# Designing a minibinder for a basic surface of ribonuclease P protein

The site posed a problem of mixed chemistry. Lysines and arginines lay among polar loops and small hydrophobic patches, so a binder had to accommodate positive charge while replacing the hydrogen bonds that polar groups would otherwise make with water. The target was the ribonuclease P protein component from the Microgenomates group.

Target sequence: MLPSDRTLKATEYDKVKKLGKVYQSNSFQLLINDRKDKNLTKFGFIISNNVDKLAVHRNRVKRAMRESARQTMFSIPNGMDMIFIAKQNIVKMTTDEIMKEMKEYLLNTRFN

Starting minibinder, 86 residues: NLSVELTPEQAKIIEKILDEMPDELDIFRVKGNKLVVEDDEGKGVSKEILKLNAKHYRKVMISNFGANSKETKVFLKLLDELLAQQ

Here is the predicted structure of the unmutated complex.
Amino acid sequence: MLPSDRTLKATEYDKVKKLGKVYQSNSFQLLINDRKDKNLTKFGFIISNNVDKLAVHRNRVKRAMRESARQTMFSIPNGMDMIFIAKQNIVKMTTDEIMKEMKEYLLNTRFN
Amino acid sequence: NLSVELTPEQAKIIEKILDEMPDELDIFRVKGNKLVVEDDEGKGVSKEILKLNAKHYRKVMISNFGANSKETKVFLKLLDELLAQQ
Repeated sequence: MLPSDRTLKATEYDKVKKLGKVYQSNSFQLLINDRKDKNLTKFGFIISNNVDKLAVHRNRVKRAMRESARQTMFSIPNGMDMIFIAKQNIVKMTTDEIMKEMKEYLLNTRFN
Repeated sequence: NLSVELTPEQAKIIEKILDEMPDELDIFRVKGNKLVVEDDEGKGVSKEILKLNAKHYRKVMISNFGANSKETKVFLKLLDELLAQQ
């Protein structure tokens, strides 16, 4: 489970959505706001009802993304707010495929 | 948009539930003194879509808090009130 000090609060999403730099992957878009501080990087996740109207399916995707962030968080520089936005094709992917894509993206991408 | 008013005690209970289960109860928000039904993008969720998922939300509450808990009783009462709106 992602620690609470690594989790974006609902009130923090709007700033990242308005100011964040946009990065693209196959199954998700990533928004990153550089806070310009030394505090822990925090993660947020958006799975729209337009992506899947069934809560069971959205829950699986969000859990996969949250666990991927937890597994990589110590390898990512501090000072950022990150929001992962699911694309519609994510629902066709297995949990393992989602996690592999996200972990590889986070470990191989330069954030600056 | 679907919403129901909360007493201060209900709001405390619902906020605890939503903090403990952010992935499972992803369309429920506390805004002011109301429980509001919106997706992660802030878009209102229709009664039809809420009804489609109602069995899942009941199961989530019972599995995590027990059928007779204050948390389950309060949440399920509010869910029923939301589903009863016209």

Nothing here was measured: the structures were predictions, and every effect on binding was judged from a model's assessment of the interface. Each round introduced mutations into the parent sequence, meaning the best binder up to that point, and was compared with it.

## 1. Positions 24, 39 and 52

Lysine in place of Glu24, serine in place of Asp39 and phenylalanine in place of Leu52 were together computed to be unfavorable. The phenylalanine reached target Lys53 as well as Leu54, but the serine largely lost hold of target Asn49. Position 24 stayed peripheral. Removing acids and adding a lysine may have suited this basic surface poorly.

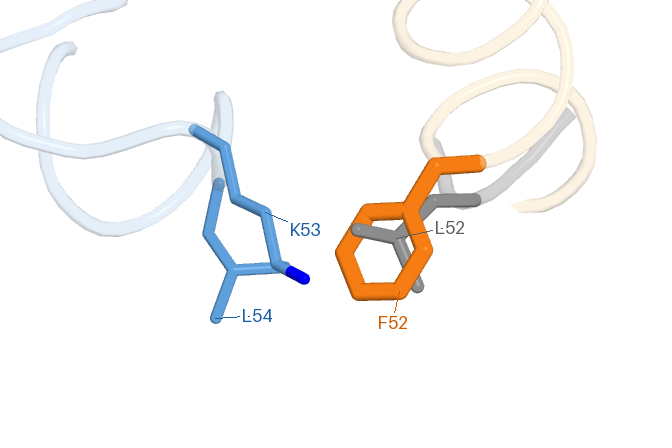
Phenylalanine in place of Leu52 beside target Lys53 and Leu54, with the old side chain gray, the new one orange and target residues blue. Here and below, any dashes link polar atoms that lie close in one sampled model; the text goes by what most predictions agree on, which may be fewer bonds.

## 2. Positions 40, 43 and 49

Glutamine in place of Asp40, asparagine in place of Lys43 and aspartate in place of Ile49 were computed to be favorable and were carried forward. In a binder loop, Gln40 traded a salt bridge with target Lys62 for a hydrogen bond, bonded to the target backbone at Phe45 instead of Ile47, and engaged target Lys17 through its own backbone.

The other positions had previously only grazed the target. Asn43 now hydrogen-bonded to target Ser48, while Asp49, on the second helix, bonded to target Asn49 and formed a salt bridge with target Lys53. Better polar complementarity probably helped, though no mutation could be credited alone.

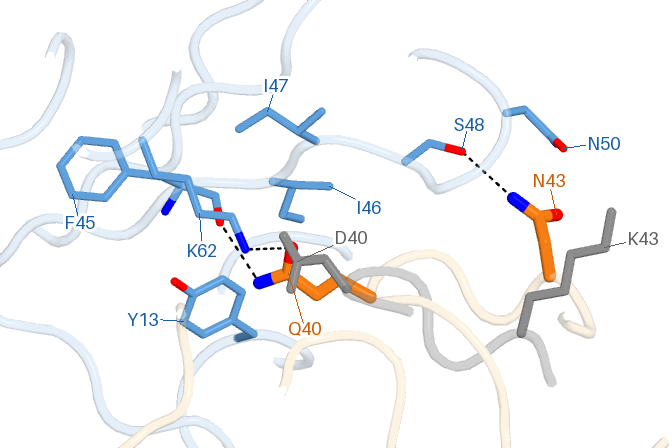
Glutamine in place of Asp40 and asparagine in place of Lys43, with target Phe45, Ile46, Ser48 and Lys62.

## 3. Position 1

Serine in place of Asn1 was computed to be neutral and was not kept. Neither terminal residue made lasting contact with the target.

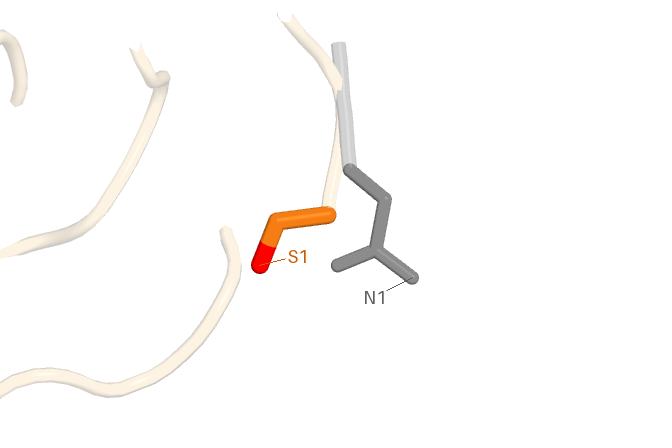
Serine in place of Asn1, with no target residue near enough to draw.

## 4. Positions 23 and 39

The pairing of glutamate in place of Asp23 with arginine in place of Asp39 was computed to be strongly unfavorable. Asp23 had lain against target Lys62 and paired with target Arg66, while Asp39 had hydrogen-bonded to target Ser48 and the Asn49 backbone. The variant could not be placed reliably, so disruption of these loop contacts by longer side chains remained an inference.

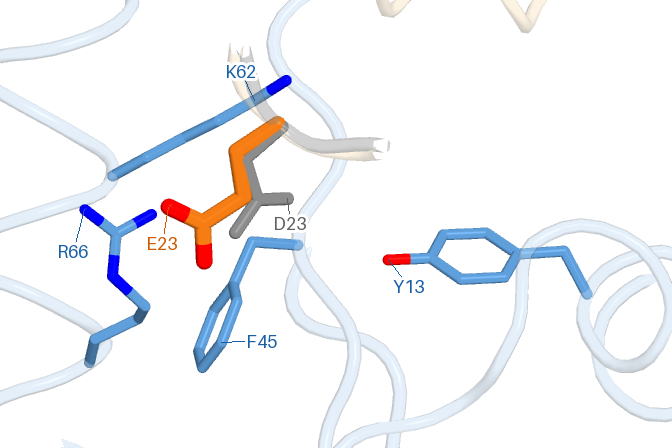
Glutamate in place of Asp23, overlaid on the parent pose near target Lys62 and Arg66.

## 5. Positions 41 and 56

With leucine in place of Glu41 and phenylalanine in place of His56, the change was computed to be favorable, giving a new parent sequence. Leu41 extended the loop's contact from target Ile46 to Ile85, both on strands. On the second helix, Phe56 gave up histidine's hydrogen bond to target Asn59 but rested against that residue and still covered target Ala55 and Val56. Either mutation, or both, may have improved the burial of nonpolar surface.

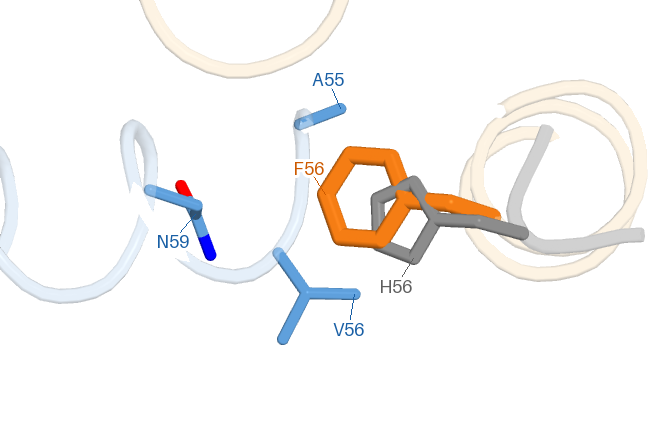
Phenylalanine in place of His56, with target Ala55, Val56 and Asn59.

## 6. Position 29

Lysine in place of Arg29 was computed to make little difference, and arginine stayed. This strand position lost its salt bridge to target Asp14 and remained near the like charge of target Lys17, suggesting that the bridge contributed little.

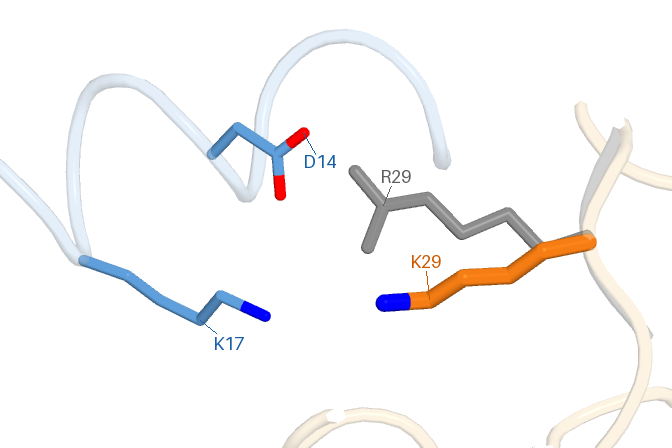
Lysine in place of Arg29 near target Asp14 and Lys17.

## 7. Positions 23, 24 and 56

Tryptophan in place of Asp23, leucine in place of Glu24 and tryptophan in place of Phe56 were computed to be highly unfavorable. No dependable binding arrangement emerged. Glu24 had been marginal, but Asp23 had paired with target Arg66, and Phe56 had fitted against target Ala55, Val56 and Asn59. Lost charge and added bulk were both plausible causes.

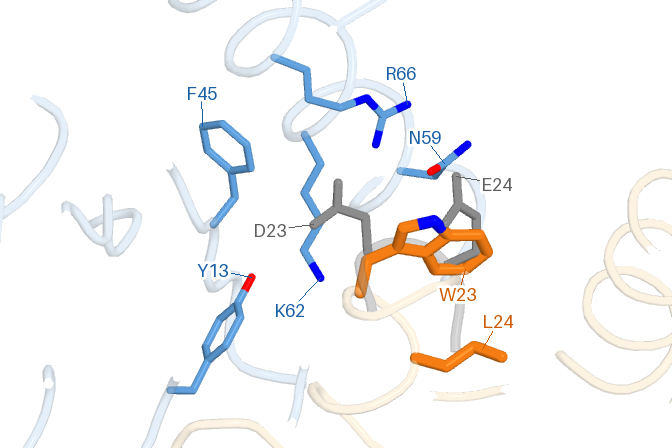
Tryptophan in place of Asp23 and leucine in place of Glu24, overlaid on the parent pose near target Asn59, Lys62 and Arg66.

## 8. Positions 40 and 41

Putting aspartate in place of Gln40 and alanine in place of Leu41 was computed to be unfavorable. Asp40 recovered its salt bridge to target Lys62, while binder Asp26 lost its own, and the bonds to target Lys17 and Phe45 disappeared. Alanine scarcely reached target Ile46 and missed Ile85. The rearranged charge pairing apparently did not offset these losses.

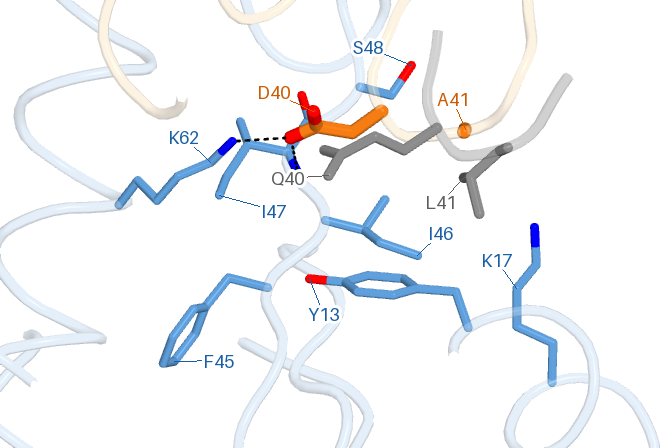
Aspartate in place of Gln40 and alanine in place of Leu41, with target Ile46, Lys62 and Ile85.

## 9. Positions 23 and 39

Glutamate in place of Asp23, this time with leucine in place of Asp39, was computed to be strongly unfavorable, and the binder's placement was uncertain. Leucine's side chain could not reproduce aspartate's hydrogen bonds to target Ser48 and Asn49, and glutamate may have misplaced the charge facing target Arg66. As in round 4, the effects could not be separated.

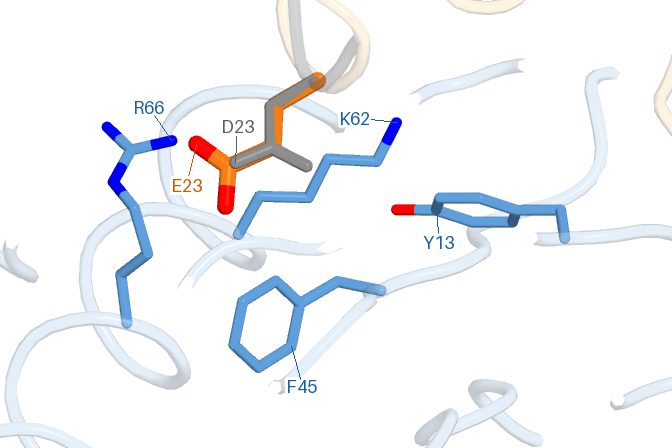
Glutamate in place of Asp23, superimposed on the parent pose with target Tyr13, Phe45, Lys62 and Arg66.

## 10. Positions 41, 43 and 49

Glutamate in place of Leu41, lysine in place of Asn43 and isoleucine in place of Asp49, all starting residues, were computed to be very unfavorable. Glu41 hydrogen-bonded to target Ser48 but left the isoleucine patch. Lys43 no longer bonded to target Ser48, and Ile49 only brushed target Asn49 and Lys53. Binder Asp39 also lost its hydrogen bonds, suggesting that the contacts along this target loop supported one another.

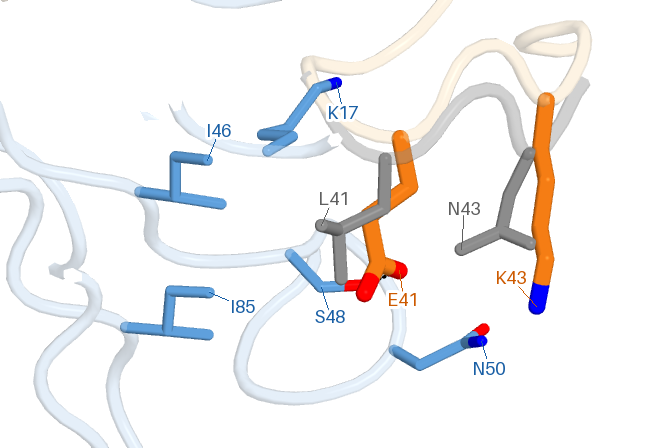
Glutamate in place of Leu41 and lysine in place of Asn43, with target Ile46, Ser48, Asn50 and Ile85.

## 11. Position 22

Valine in place of Pro22 was computed to be favorable and joined the parent sequence. Proline had touched target Ala10, and valine reached Tyr13 as well. The gain belonged to this mutation alone and probably reflected fuller nonpolar contact with the target helix, although a less constrained loop backbone might have contributed.

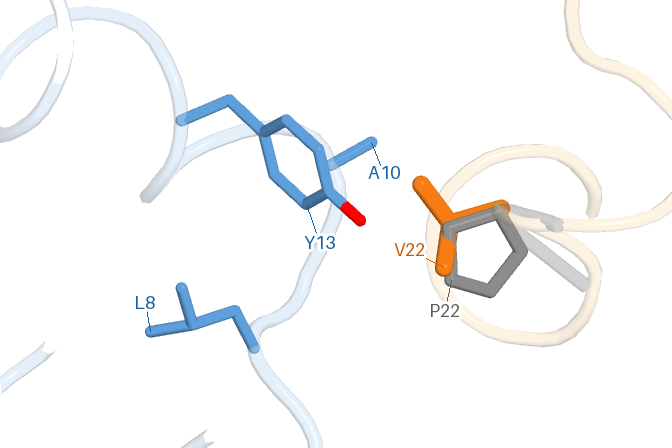
Valine in place of Pro22 beside target Leu8, Ala10 and Tyr13.

## 12. Position 41

On its own, aspartate in place of Leu41 was computed to be unfavorable. Close contact with target Ile46 and Ile85 was lost, as was binder Asn43's bond to target Ser48. A short, charged side chain seemed a poor partner for this hydrophobic patch, consistent with the alanine and glutamate variants.

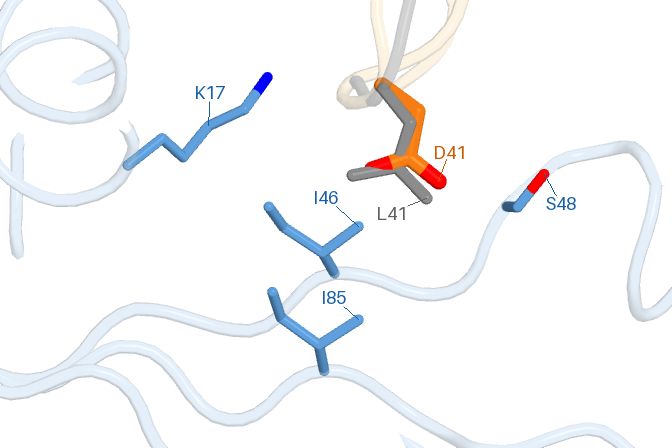
Aspartate in place of Leu41, with target Lys17, Ile46, Ser48 and Ile85.

## 13. Positions 19, 29 and 49

The combination of threonine in place of Asp19, asparagine in place of Arg29 and glutamate in place of Asp49 was computed to be unfavorable. On the first helix, Thr19 still touched target Lys9 but lost the hydrogen bonds to the backbone of target Ala10 and Thr11. Asn29 disengaged, while Glu49 preserved aspartate's contacts. Since the bridge to target Asp14 had seemed dispensable in round 6, position 19 was the likeliest cause.

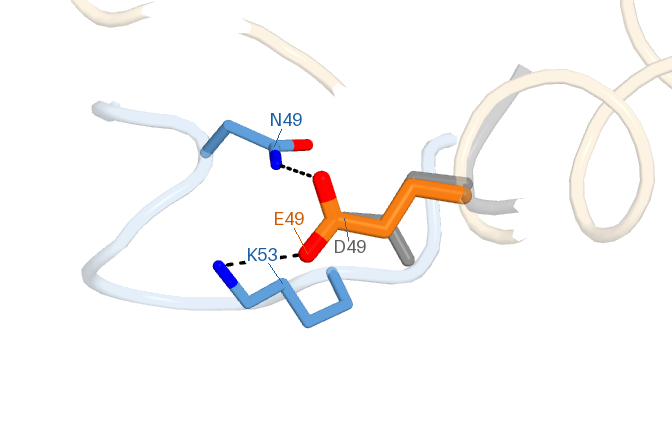
Glutamate in place of Asp49 beside target Asn49 and Lys53.

## 14. Positions 49, 53 and 57

Threonine in place of Asp49, methionine in place of Asn53 and methionine in place of Tyr57 were computed to be strongly unfavorable. The second helix gave up the groups that had paired with target Lys53, bonded to the backbone of target Lys53 and Ala55, and bonded to target Arg58, respectively. These may have held the helix in register, but no trustworthy complex was available to show what replaced them.

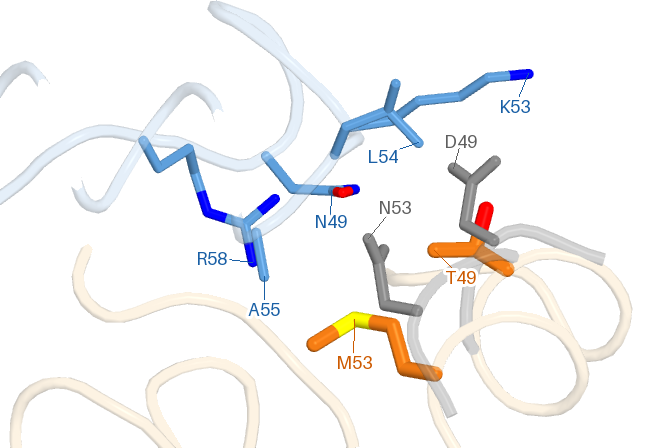
Methionine in place of Asn53 and threonine in place of Asp49, overlaid on the parent pose near target Asn49, Lys53 and Ala55.

## 15. Positions 24 and 40

Introducing histidine in place of Glu24 and tryptophan in place of Gln40 was computed to be unfavorable. Glu24 had by now formed a salt bridge with target Arg66, which histidine lost. Tryptophan added contact with target Ala10 and Tyr13 but sacrificed hydrogen bonds to target Phe45 and Lys62. The extra nonpolar surface apparently did not repay the polar losses.

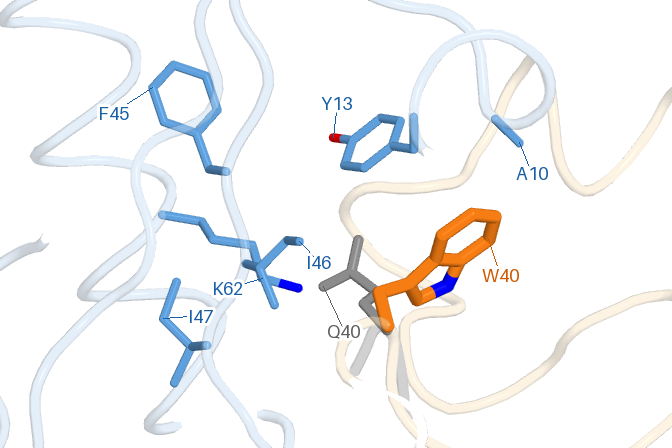
Tryptophan in place of Gln40 among target Ala10, Tyr13, Phe45, Ile46 and Lys62.

## 16. Positions 22 and 49

Alanine in place of Val22 with leucine in place of Asp49 was computed to be unfavorable. Alanine fell short of target Tyr13 and only skimmed Ala10. Leucine lay against target Lys53 without the salt bridge or the hydrogen bond to target Asn49. Either loss could have explained the result.

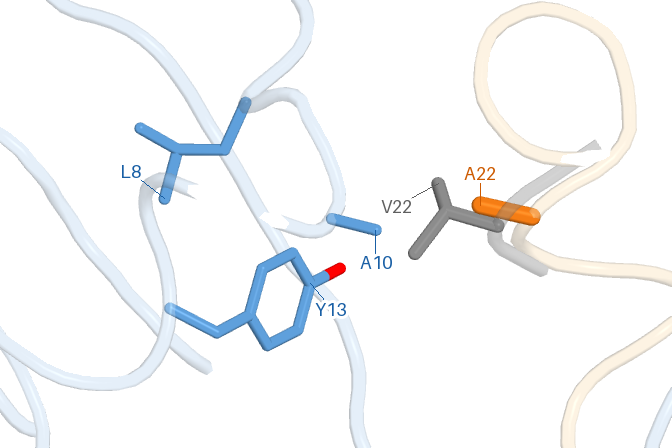
Alanine in place of Val22 near target Leu8, Ala10 and Tyr13.

## 17. Positions 26 and 49

Together, lysine in place of Asp26 and asparagine in place of Asp49 were computed to be highly unfavorable, leaving the binding geometry unresolved. Asp26 had bridged target Arg58 and Lys62, so lysine there probably met repulsion. Asparagine also removed the charge opposite target Lys53.

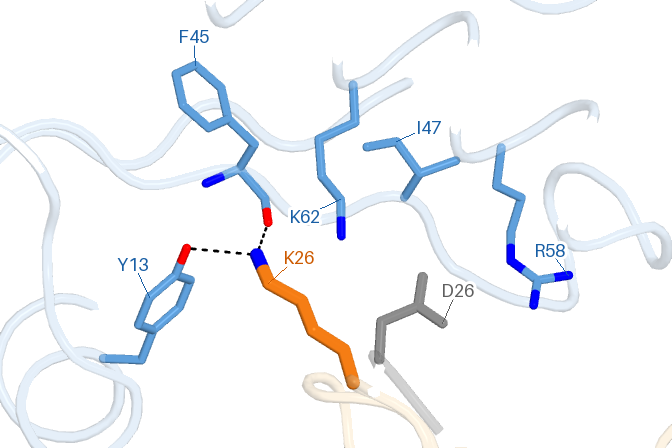
Lysine in place of Asp26, superimposed on the parent pose near target Arg58 and Lys62.

## 18. Position 43

Aspartate in place of Asn43 was computed to be about neutral and was not adopted. Its hydrogen bond moved from target Ser48 to Asn50, perhaps an even exchange. Binder Asp39 and Leu41 eased away from target Ser48 and Ile85, respectively, without evident cost.

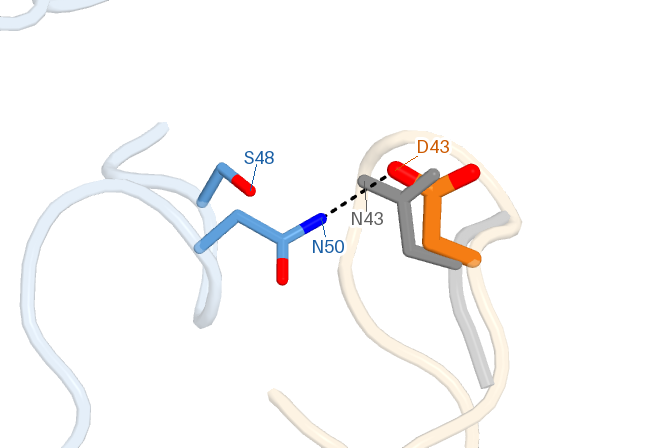
Aspartate in place of Asn43 beside target Ser48 and Asn50.

## 19. Positions 26, 29 and 53

Phenylalanine in place of Asp26, histidine in place of Arg29 and leucine in place of Asn53 were computed to be very unfavorable. The variant had no reliable placement from which to read contacts. Phenylalanine could not pair with target Arg58 and Lys62 as an acid did, nor could leucine's side chain bond to the backbone of target Lys53 and Ala55. These losses probably outweighed any change near target Asp14.

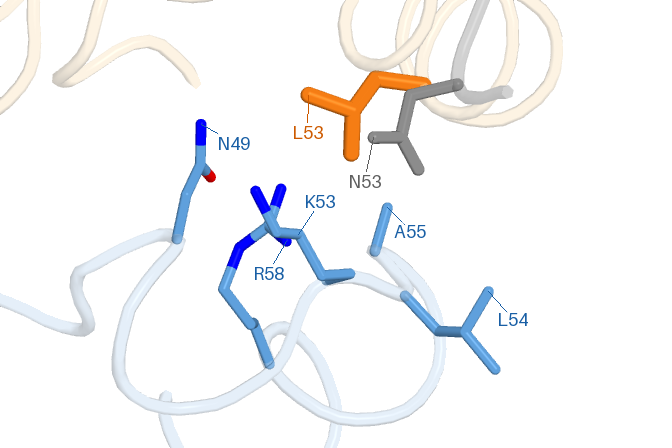
Leucine in place of Asn53, overlaid on the parent pose with target Lys53, Leu54 and Ala55.

## What the predictions favored

The best design carried the mutations of rounds 2, 5 and 11: Val22, Gln40, Leu41, Asn43, Asp49 and Phe56. It was computed to be far more favorable than the start, with a confidently predicted interface.

Final sequence: NLSVELTPEQAKIIEKILDEMVDELDIFRVKGNKLVVEDQLGNGVSKEDLKLNAKFYRKVMISNFGANSKETKVFLKLLDELLAQQ

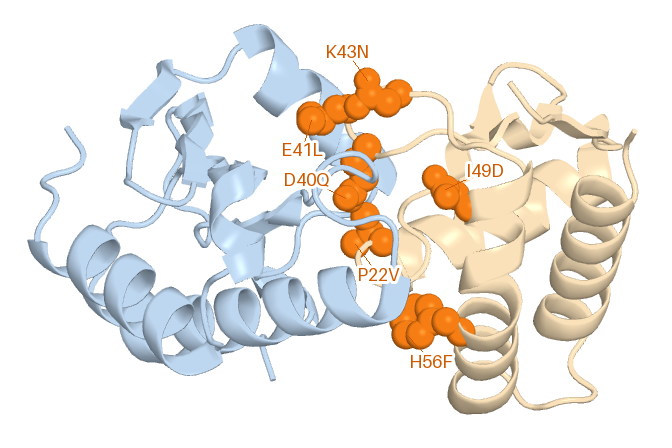
The final complex, with the target pale blue, the binder pale orange and side chains differing from the start as orange spheres.

The predictions favored acids opposite the target's basic residues: Asp23 at target Arg66, Asp26 between target Arg58 and Lys62, and Asp49 at target Lys53. They also favored fitted hydrophobic groups, with Val22 against target Ala10 and Tyr13, Leu41 on target Ile46 and Ile85, and Phe56 over target Ala55 and Val56. Polar side chains at Asp19, Asp39, Gln40 and Asn53 satisfied exposed target backbone. Of these preferences, only those at positions 22 and 41 were isolated by single mutations.

Binder positions 1, 29 and 43 tolerated conservative changes. Elsewhere, the predictions argued against removing or reversing the interface's negative charges, enlarging Asp23 and Asp39 together, shrinking or charging the hydrophobic contacts, and trading hydrogen bonds to the target backbone for nonpolar bulk.